The target is an XRE family transcriptional regulator from Vibrionaceae, possibly a single domain of it.

Target sequence: MNQSILDAVMNAEGIVEPSKMAAFFHTNLKEIASLSGLPYSTLSRTERYSTIKAQQQLRNCTEVINRILPWTGNEFHAYAWYRSEGLPEFGGLTAEQLVKHDRMDALRAYLNHTSEGGYA

Starting nanobody, numbered sequentially rather than by an antibody scheme: EVQVVESGGGLVQPGGSLRLSCAASGFSLSSSRSFMGWYRQAPGNQHERVAIILGSGSTYYPDSVKGRFTISRDNAKNTGYLQMNSLKSEDTAVYYCAASRGFSSGELYWGQGTQVTVSS

A model of the two together, with the target as the first chain:
Amino acid sequence: MNQSILDAVMNAEGIVEPSKMAAFFHTNLKEIASLSGLPYSTLSRTERYSTIKAQQQLRNCTEVINRILPWTGNEFHAYAWYRSEGLPEFGGLTAEQLVKHDRMDALRAYLNHTSEGGYA
Amino acid sequence: EVQVVESGGGLVQPGGSLRLSCAASGFSLSSSRSFMGWYRQAPGNQHERVAIILGSGSTYYPDSVKGRFTISRDNAKNTGYLQMNSLKSEDTAVYYCAASRGFSSGELYWGQGTQVTVSS
């Protein structure tokens, strides 16, 4: 895994920009609000999305998608997985649901275990 | 060679229905790691995600089409479908199929597009 997604979605000051996220995932700002659990009004204003809390949530979404991107081979599939693939270890919850409900540590542990075990 | 080819577009009145087809060649849509999706683009707009189906059978629809559009696939024919019901003028666009087999062969293959026009 490399940091190319973060480079694509951050500005020169290291702030994740929701508009760059939308461009990278070929979508719009409303969808970024939905998948991150942040309000559209937060994502549309620099001072609001630059807060520590908003940035952590945006980075969490980006981290998960970046972690699975080598497995999917493209950002369209990675985006769809993040939003729609139910995870049996979590009773069918999606990665999106785990991120939005503050279960990022559990999701990281899941991703670490799957990367060590392979998918074949 | 790997390709996907769309068909089924046309002119339809508001409230009508169309079924789009996406025939894949050079790879199998039945793979558990496969990805297939429908996207659309109206003049002057960016591509919009319309429907996704993953190898697991999990699906995704944005709110703009949820309840009206249904994605499916027929593994015997190696073909995906988009059933579009209750069409509205804002559904007018060129519709594209995109697919990949995922994992190490995860490049995304796009079709040429098929025009859907919803007008009286």
């Amino acid at each position: 895994m490399n940091q190319s997604i973060l480079d694509a979605v951050m500005n020169a000051e290291g702030i994740v920009e929701p508009s760059k996220m939308a461009a990278f995932f070929h979508t719009n700002l409303k969808e970024i609000a939905s998948l991150s659990g942040l309000p559209y009004s937060t994502l549309s204003r620099t001072e609001r999305y630059s807060t520590i809390k908003a940035q952590q949530q945006l980075r969490n979404c980006t981290e998960v998608i970046n972690r699975i991107l080598p497995w999917t081979g493209n950002e369209f599939h990675a985006y769809a997985w993040y939003r729609s693939e139910g995870l049996p270890e979590f009773g069918g919850l999606t990665a999106e649901q785990l991120v939005k409900h503050d279960r990022m540590d559990a999701l990281r542990a899941y991703l670490n275990h799957t990367s060590e075990g392979g998918y074949a | 060679e790997v390709q996907v080819v769309e068909s089924g577009g046309g002119l339809v009145q508001p409230g009508g229905s169309l079924r789009l087809s996406c025939a894949a060649s050079g790879f199998s849509l039945s793979s558990s790691r496969s990805f297939m999706g429908w996207y659309r683009q109206a003049p002057g707009n960016q591509h919009e995600r319309v429907a996704i189906i993953l190898g697991s059978g999990s699906t995704y629809y944005p709110d703009s089409v949820k309840g009206r559009f249904t994605i499916s696939r027929d593994n015997a024919k190696n073909t995906g479908y988009l059933q579009m019901n209750s069409l509205k003028s804002e559904d007018t666009a060129v519709y594209y199929c995109a697919a990949s087999r995922g994992f190490s062969s995860g490049e995304l293959y796009w079709g040429q597009g098929t025009q859907v026009t919803v007008s009286s």

All structures and binding outcomes described here are computed predictions, not measurements.

The first variant mutates the binder's Ser100 to Ile in CDR3, and predicted affinity falls sharply. The serine hydrogen-bonds to target Asn74, whereas the isoleucine variant cannot be placed on the target with confidence. A branched hydrocarbon cannot make that bond and probably suits this polar spot poorly. The starting design remains the running best.

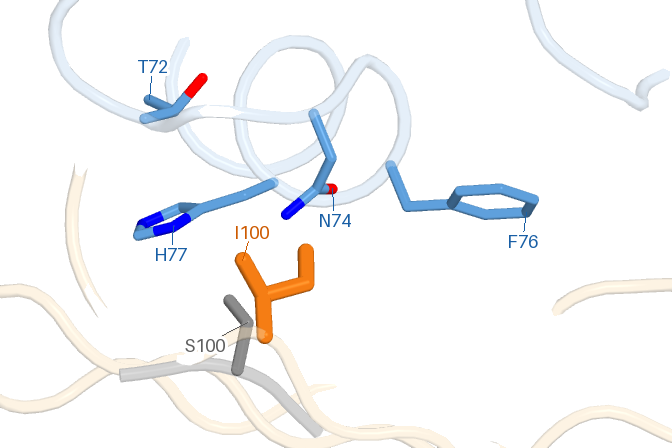
Binder Ser100 to Ile, overlaid on the earlier pose, with the old side chain gray, the new one orange and target Thr72, Asn74, Phe76 and His77 blue. Each close-up shows one of several predicted models, with close polar atoms joined by dashes; some don't hold up in repeat predictions, and the text doesn't count them.

Two mutations in the binder's CDR2, Ser56 to Asn and Ser58 to Lys, together come out far behind in the prediction. Ser56 hydrogen-bonds to target Glu85, and Ser58 only grazes target Ser84, Glu85 and Gly86. Lysine might seem a natural partner for the glutamate, but no reliable pose emerges, and either mutation could be responsible.

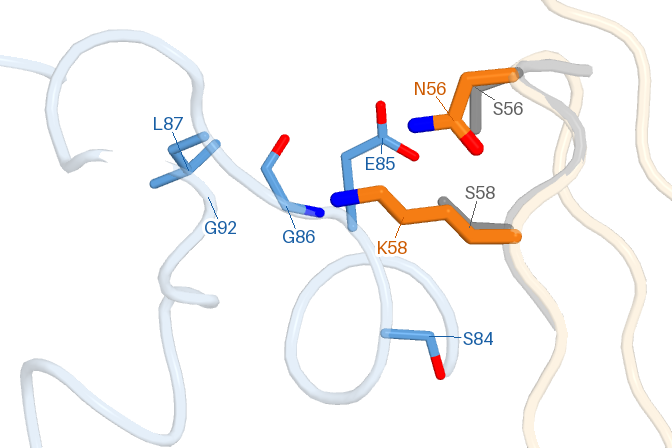
Binder Ser56 to Asn and Ser58 to Lys near target Ser84, Glu85 and Gly86.

With the binder's Tyr60 mutated to Leu in CDR2, predicted affinity rises greatly. The tyrosine hydrogen-bonds to target Glu31 and Arg83 and rests against that arginine. Leucine gives up both bonds but nestles against target Tyr79, Ala80 and Arg83. A compact nonpolar side chain apparently fits this helix face well enough to outweigh the lost polar contacts. This variant becomes the running best.

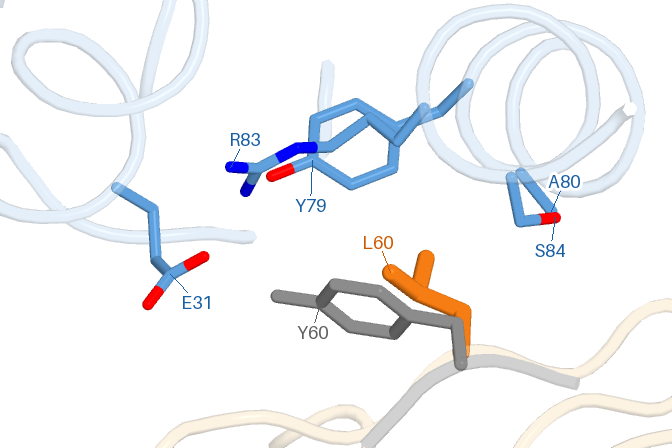
Binder Tyr60 to Leu among target Glu31, Tyr79, Ala80 and Arg83.

The next variant adds Ser34 to Gln in CDR1 and Ser100 to Gln in CDR3, and it comes out ahead in the prediction. Binder position 34 only brushes target His77, before and after. Gln100 trades the serine's bond to target Asn74 for hydrogen bonds to target His77 and the Thr72 backbone, while binder Leu54 gains contact with target Trp81. The longer reach of the amide at position 100 is a plausible cause, although neither mutation is tested alone. Both join Leu60 in the running best.

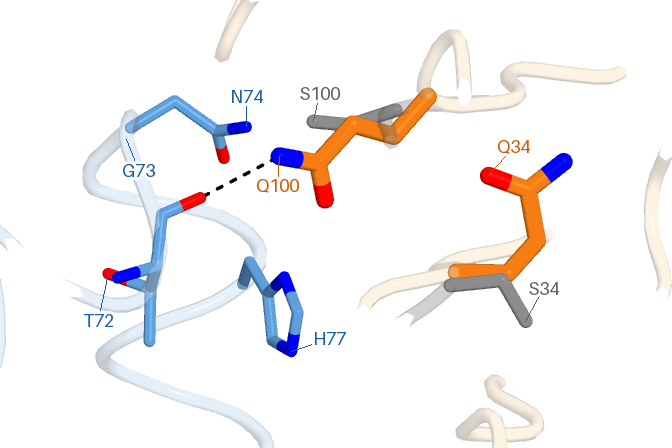
Binder Ser34 to Gln and Ser100 to Gln with target Thr72, Asn74 and His77.

Reverting the binder's Leu60 to Tyr makes predicted affinity fall steeply. Tyrosine regains its bond to target Glu31 and still lies against Arg83, but the packing with target Tyr79 and Ala80 disappears. Binder Leu54 also loses target Trp81, and binder Ser58 loses the contact with target Ser84 and the bond to Glu85 that it has in the running best. The larger ring seems to disturb the seating of neighboring CDR2 residues.

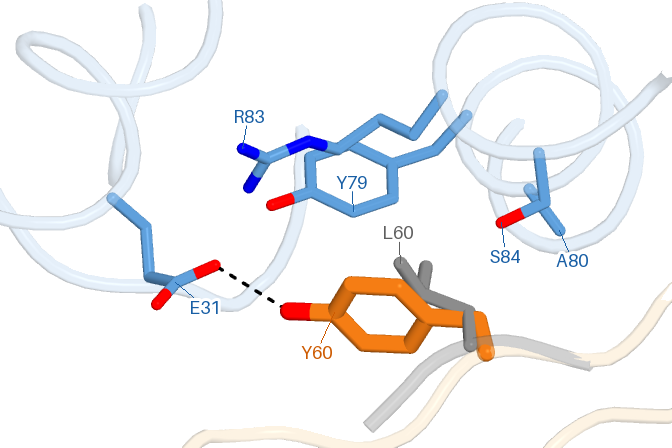
Binder Leu60 to Tyr among target Glu31, Tyr79, Ala80 and Arg83.

A variant combining Gln100 to Tyr and Gly106 to Leu in CDR3 lands far behind in the prediction. In the running best, the glutamine bonds to target Thr72 and His77, and the glycine's backbone bonds to target Asn74. Two bulky replacements may crowd this polar patch, but there is no dependable pose to show it.

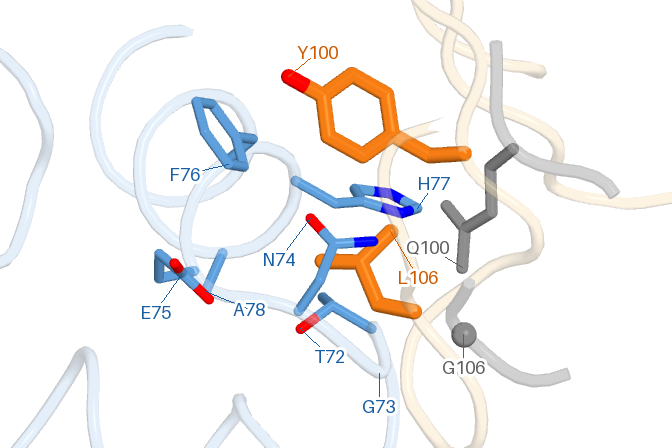
Binder Gln100 to Tyr and Gly106 to Leu near target Thr72, Asn74 and His77.

Predicted affinity also falls heavily when the binder's Gln100 is mutated to Leu alone, and the pose becomes uncertain. Leucine is close to glutamine in size but cannot hydrogen-bond to target His77 or the Thr72 backbone. Together with the isoleucine result, this suggests that the position needs a polar group.

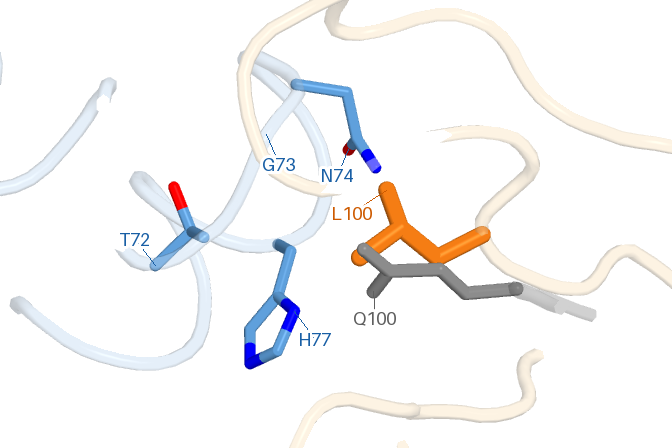
Binder Gln100 to Leu beside target Thr72, Asn74 and His77.

On its own, Gly106 to Leu puts the binder far behind the running best in the prediction. Glycine's lack of a side chain probably lets CDR3 come close enough for its backbone to bond with target Asn74. Leucine, which yields no trustworthy pose, may block that approach or alter the bend of the loop.

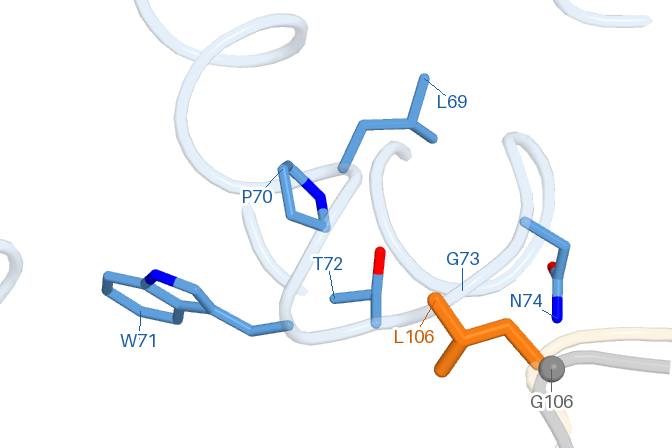
Binder Gly106 to Leu alongside target Leu69 through Asn74.

Mutating the binder's Ser58 to Met in CDR2 brings a large fall in predicted affinity. The serine sits against target Ser84 and hydrogen-bonds to Glu85. Methionine is longer and lacks the hydroxyl, which may be why the variant has no well-defined placement.

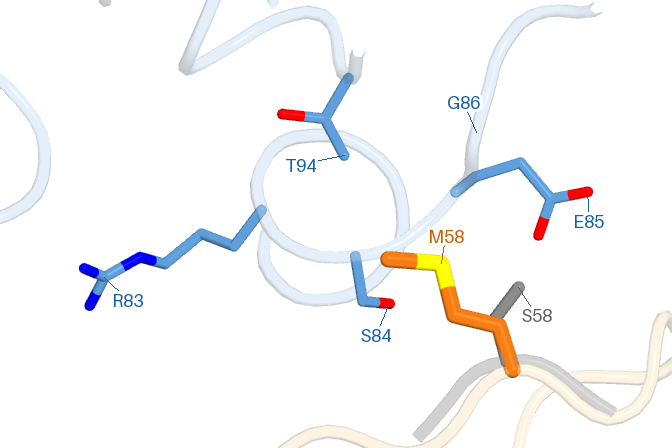
Binder Ser58 to Met near target Ser84, Glu85 and Gly86.

Ser58 to Arg, at the same binder position, likewise comes out far behind in the prediction. Arginine could in principle replace the serine's bond to target Glu85 with a salt bridge, yet no convincing complex results. Small size appears to matter more here than complementary charge.

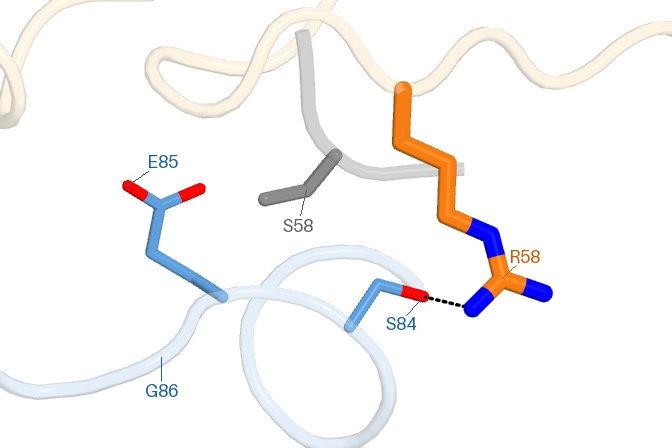
Binder Ser58 to Arg with target Ser84, Glu85 and Gly86.

When Gln34 to Tyr in CDR1 is paired with Thr59 to Gln in CDR2, predicted affinity falls sharply. The original binder residues make only glancing contact, with target His77 and Ser84 respectively, and the variant has no reliable pose. These contacts do not explain so large a loss.

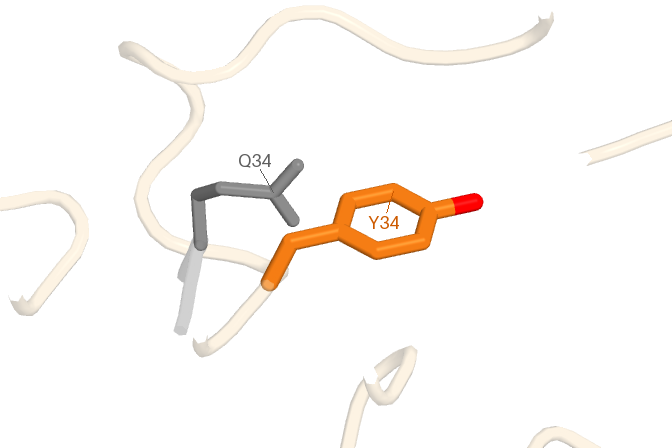
Binder Gln34 to Tyr, with no target residue close enough to draw.

The CDR2 pair Ser56 to Thr and Leu60 to Tyr trails far behind in the prediction, with its placement unresolved. Threonine keeps a hydroxyl that might still reach target Glu85, while tyrosine displaces the leucine that fits against target Tyr79 and Ala80. Since the tyrosine is costly by itself, little can be concluded about the threonine.

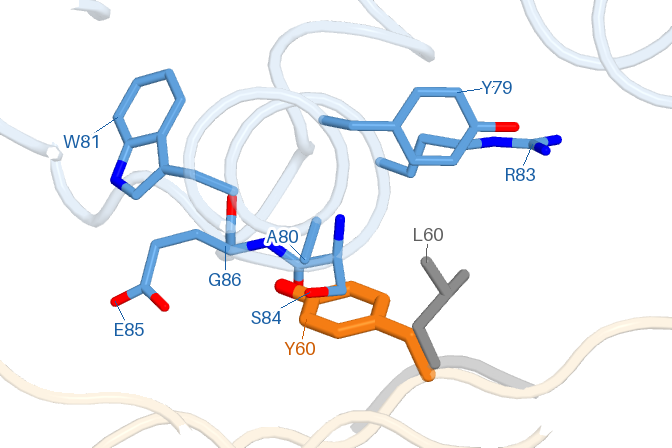
Binder Leu60 to Tyr near target Tyr79, Ala80 and Arg83.

Arg33 to Gln in CDR1, together with Ser56 to Gly in CDR2, sends predicted affinity far down. In the running best, the arginine lies against target Trp71 and the serine bonds to target Glu85. Glutamine offers the ring less surface and no charge, and glycine has no hydroxyl. Either loss could account for the lack of a clear pose.

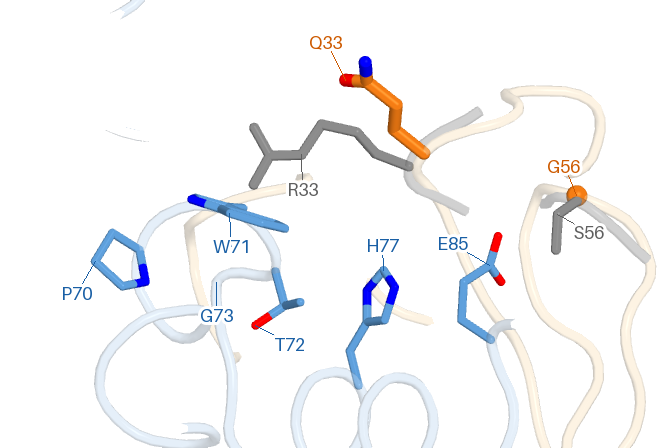
Binder Arg33 to Gln and Ser56 to Gly with target Trp71, His77 and Glu85.

A variant carrying Gln100 to Tyr and Leu108 to Ser in CDR3 comes out far behind in the prediction and cannot be positioned reliably. It removes both the amide that bonds to target Thr72 and His77 and the leucine that covers target Asn74 and Phe76. The two effects cannot be separated.

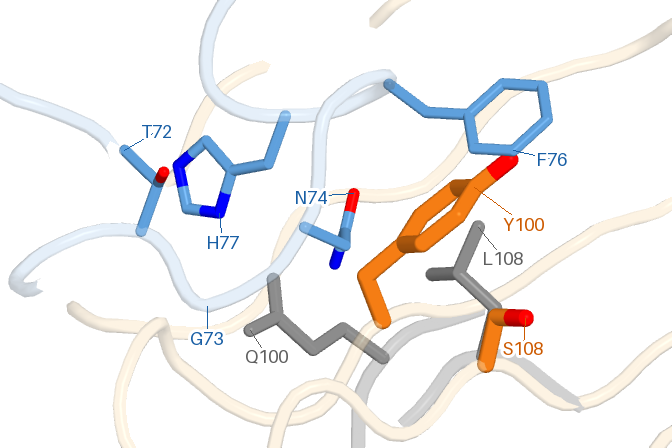
Binder Gln100 to Tyr and Leu108 to Ser near target Thr72, Asn74, Phe76 and His77.

Predicted affinity falls steeply with Ser58 to Leu in CDR2 plus Leu108 to Ile in CDR3. The first mutation removes the hydroxyl that bonds to target Glu85, and the second reshapes the side chain lying against target Asn74 and Phe76. No firm pose emerges. Other large residues at binder position 58 fare as poorly, so the isoleucine's share is unknown.

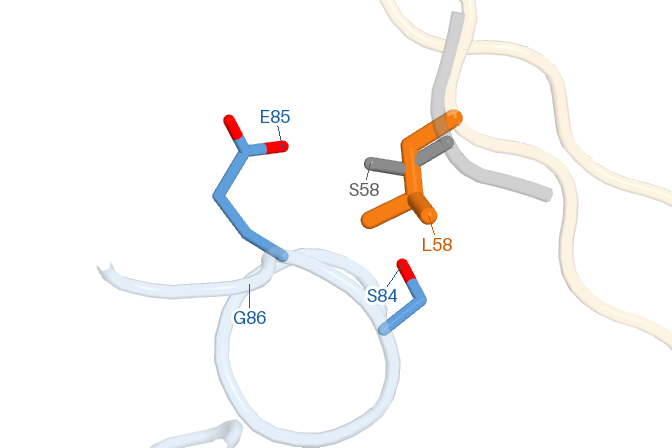
Binder Ser58 to Leu beside target Ser84, Glu85 and Gly86.

Mutating the binder's Leu108 to Ala alone leaves the variant far behind in the prediction, with an uncertain pose. Alanine is nonpolar but probably too short to reach target Asn74 and Phe76 as leucine does.

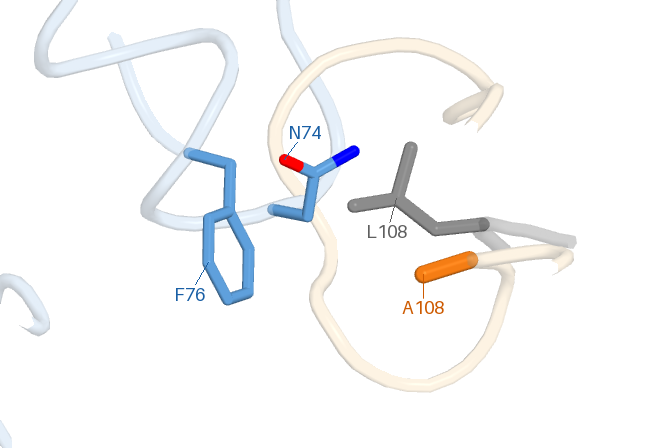
Binder Leu108 to Ala next to target Asn74 and Phe76.

With the binder's Leu108 mutated to Thr, predicted affinity again falls by a wide margin, and no dependable complex is found. Threonine has more bulk than alanine but is shorter and more polar than leucine. The ring of target Phe76 seems to need a larger hydrophobic partner.

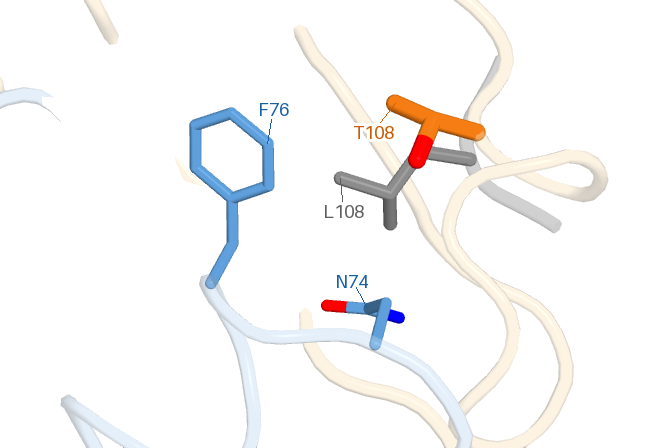
Binder Leu108 to Thr next to target Asn74 and Phe76.

Combining Arg33 to Leu in CDR1 with Thr59 to Tyr in CDR2 gives a variant that comes out behind in the prediction. The arginine's contact with target Trp71 is lost, and leucine finds no lasting partner. Tyrosine, like threonine, only skims target Ser84. The missing tryptophan contact is the likelier cause, though it is not isolated.

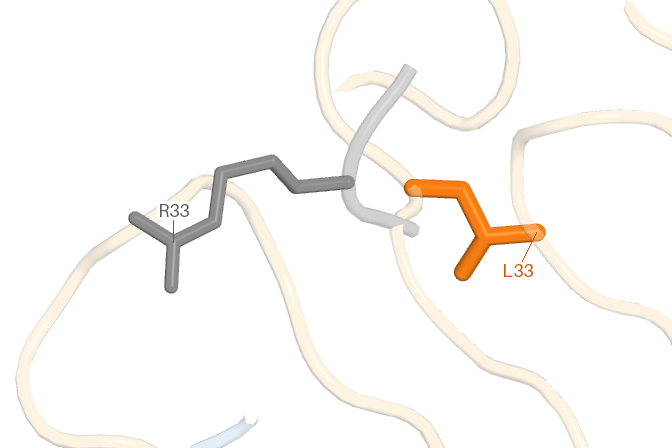
Binder Arg33 to Leu, with no target residue near enough to draw.

The best design overall carries Ser34 to Gln, Tyr60 to Leu and Ser100 to Gln. It comes out far ahead of the starting nanobody in the prediction, and its interface is modelled with confidence.

Final sequence: EVQVVESGGGLVQPGGSLRLSCAASGFSLSSSRQFMGWYRQAPGNQHERVAIILGSGSTLYPDSVKGRFTISRDNAKNTGYLQMNSLKSEDTAVYYCAAQRGFSSGELYWGQGTQVTVSS

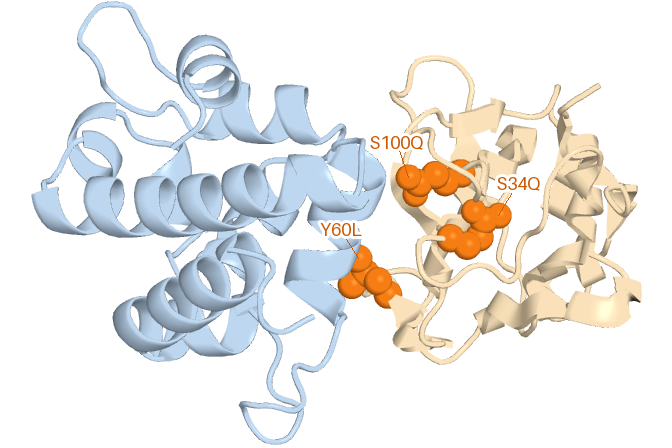
The whole final complex, with the target pale blue, the binder pale orange and the side chains that differ from the start as orange spheres.

Against this target, the predictions favor a binder that covers the helix face from target Phe76 to Trp81 with hydrophobic side chains. Binder Phe35, Tyr39, Leu108 and Trp110 gather around target Phe76, while binder Ile52, Leu54 and Leu60 meet target Ala80. Of these binder positions, only 60 and 108 are varied, and leucine is preferred at both.

Around that core, the predictions favor polar groups of suitable reach. On the binder, these are glutamine at 100 for target Thr72 and His77, the glycine backbone at 106 for target Asn74, and serines at 56 and 58 for target Glu85. Binder Arg33 lies against target Trp71, and the framework's Arg49 contacts target Tyr79 and bonds to the Phe25 backbone. Support is weaker for binder Arg33 and Ser56, which are mutated only alongside other residues, and Arg49 is untested.

The binder choices to avoid, according to the predictions, are tyrosine at 60, nonpolar residues at 100, long side chains at 58 even when positively charged, bulk at 106 and short side chains at 108.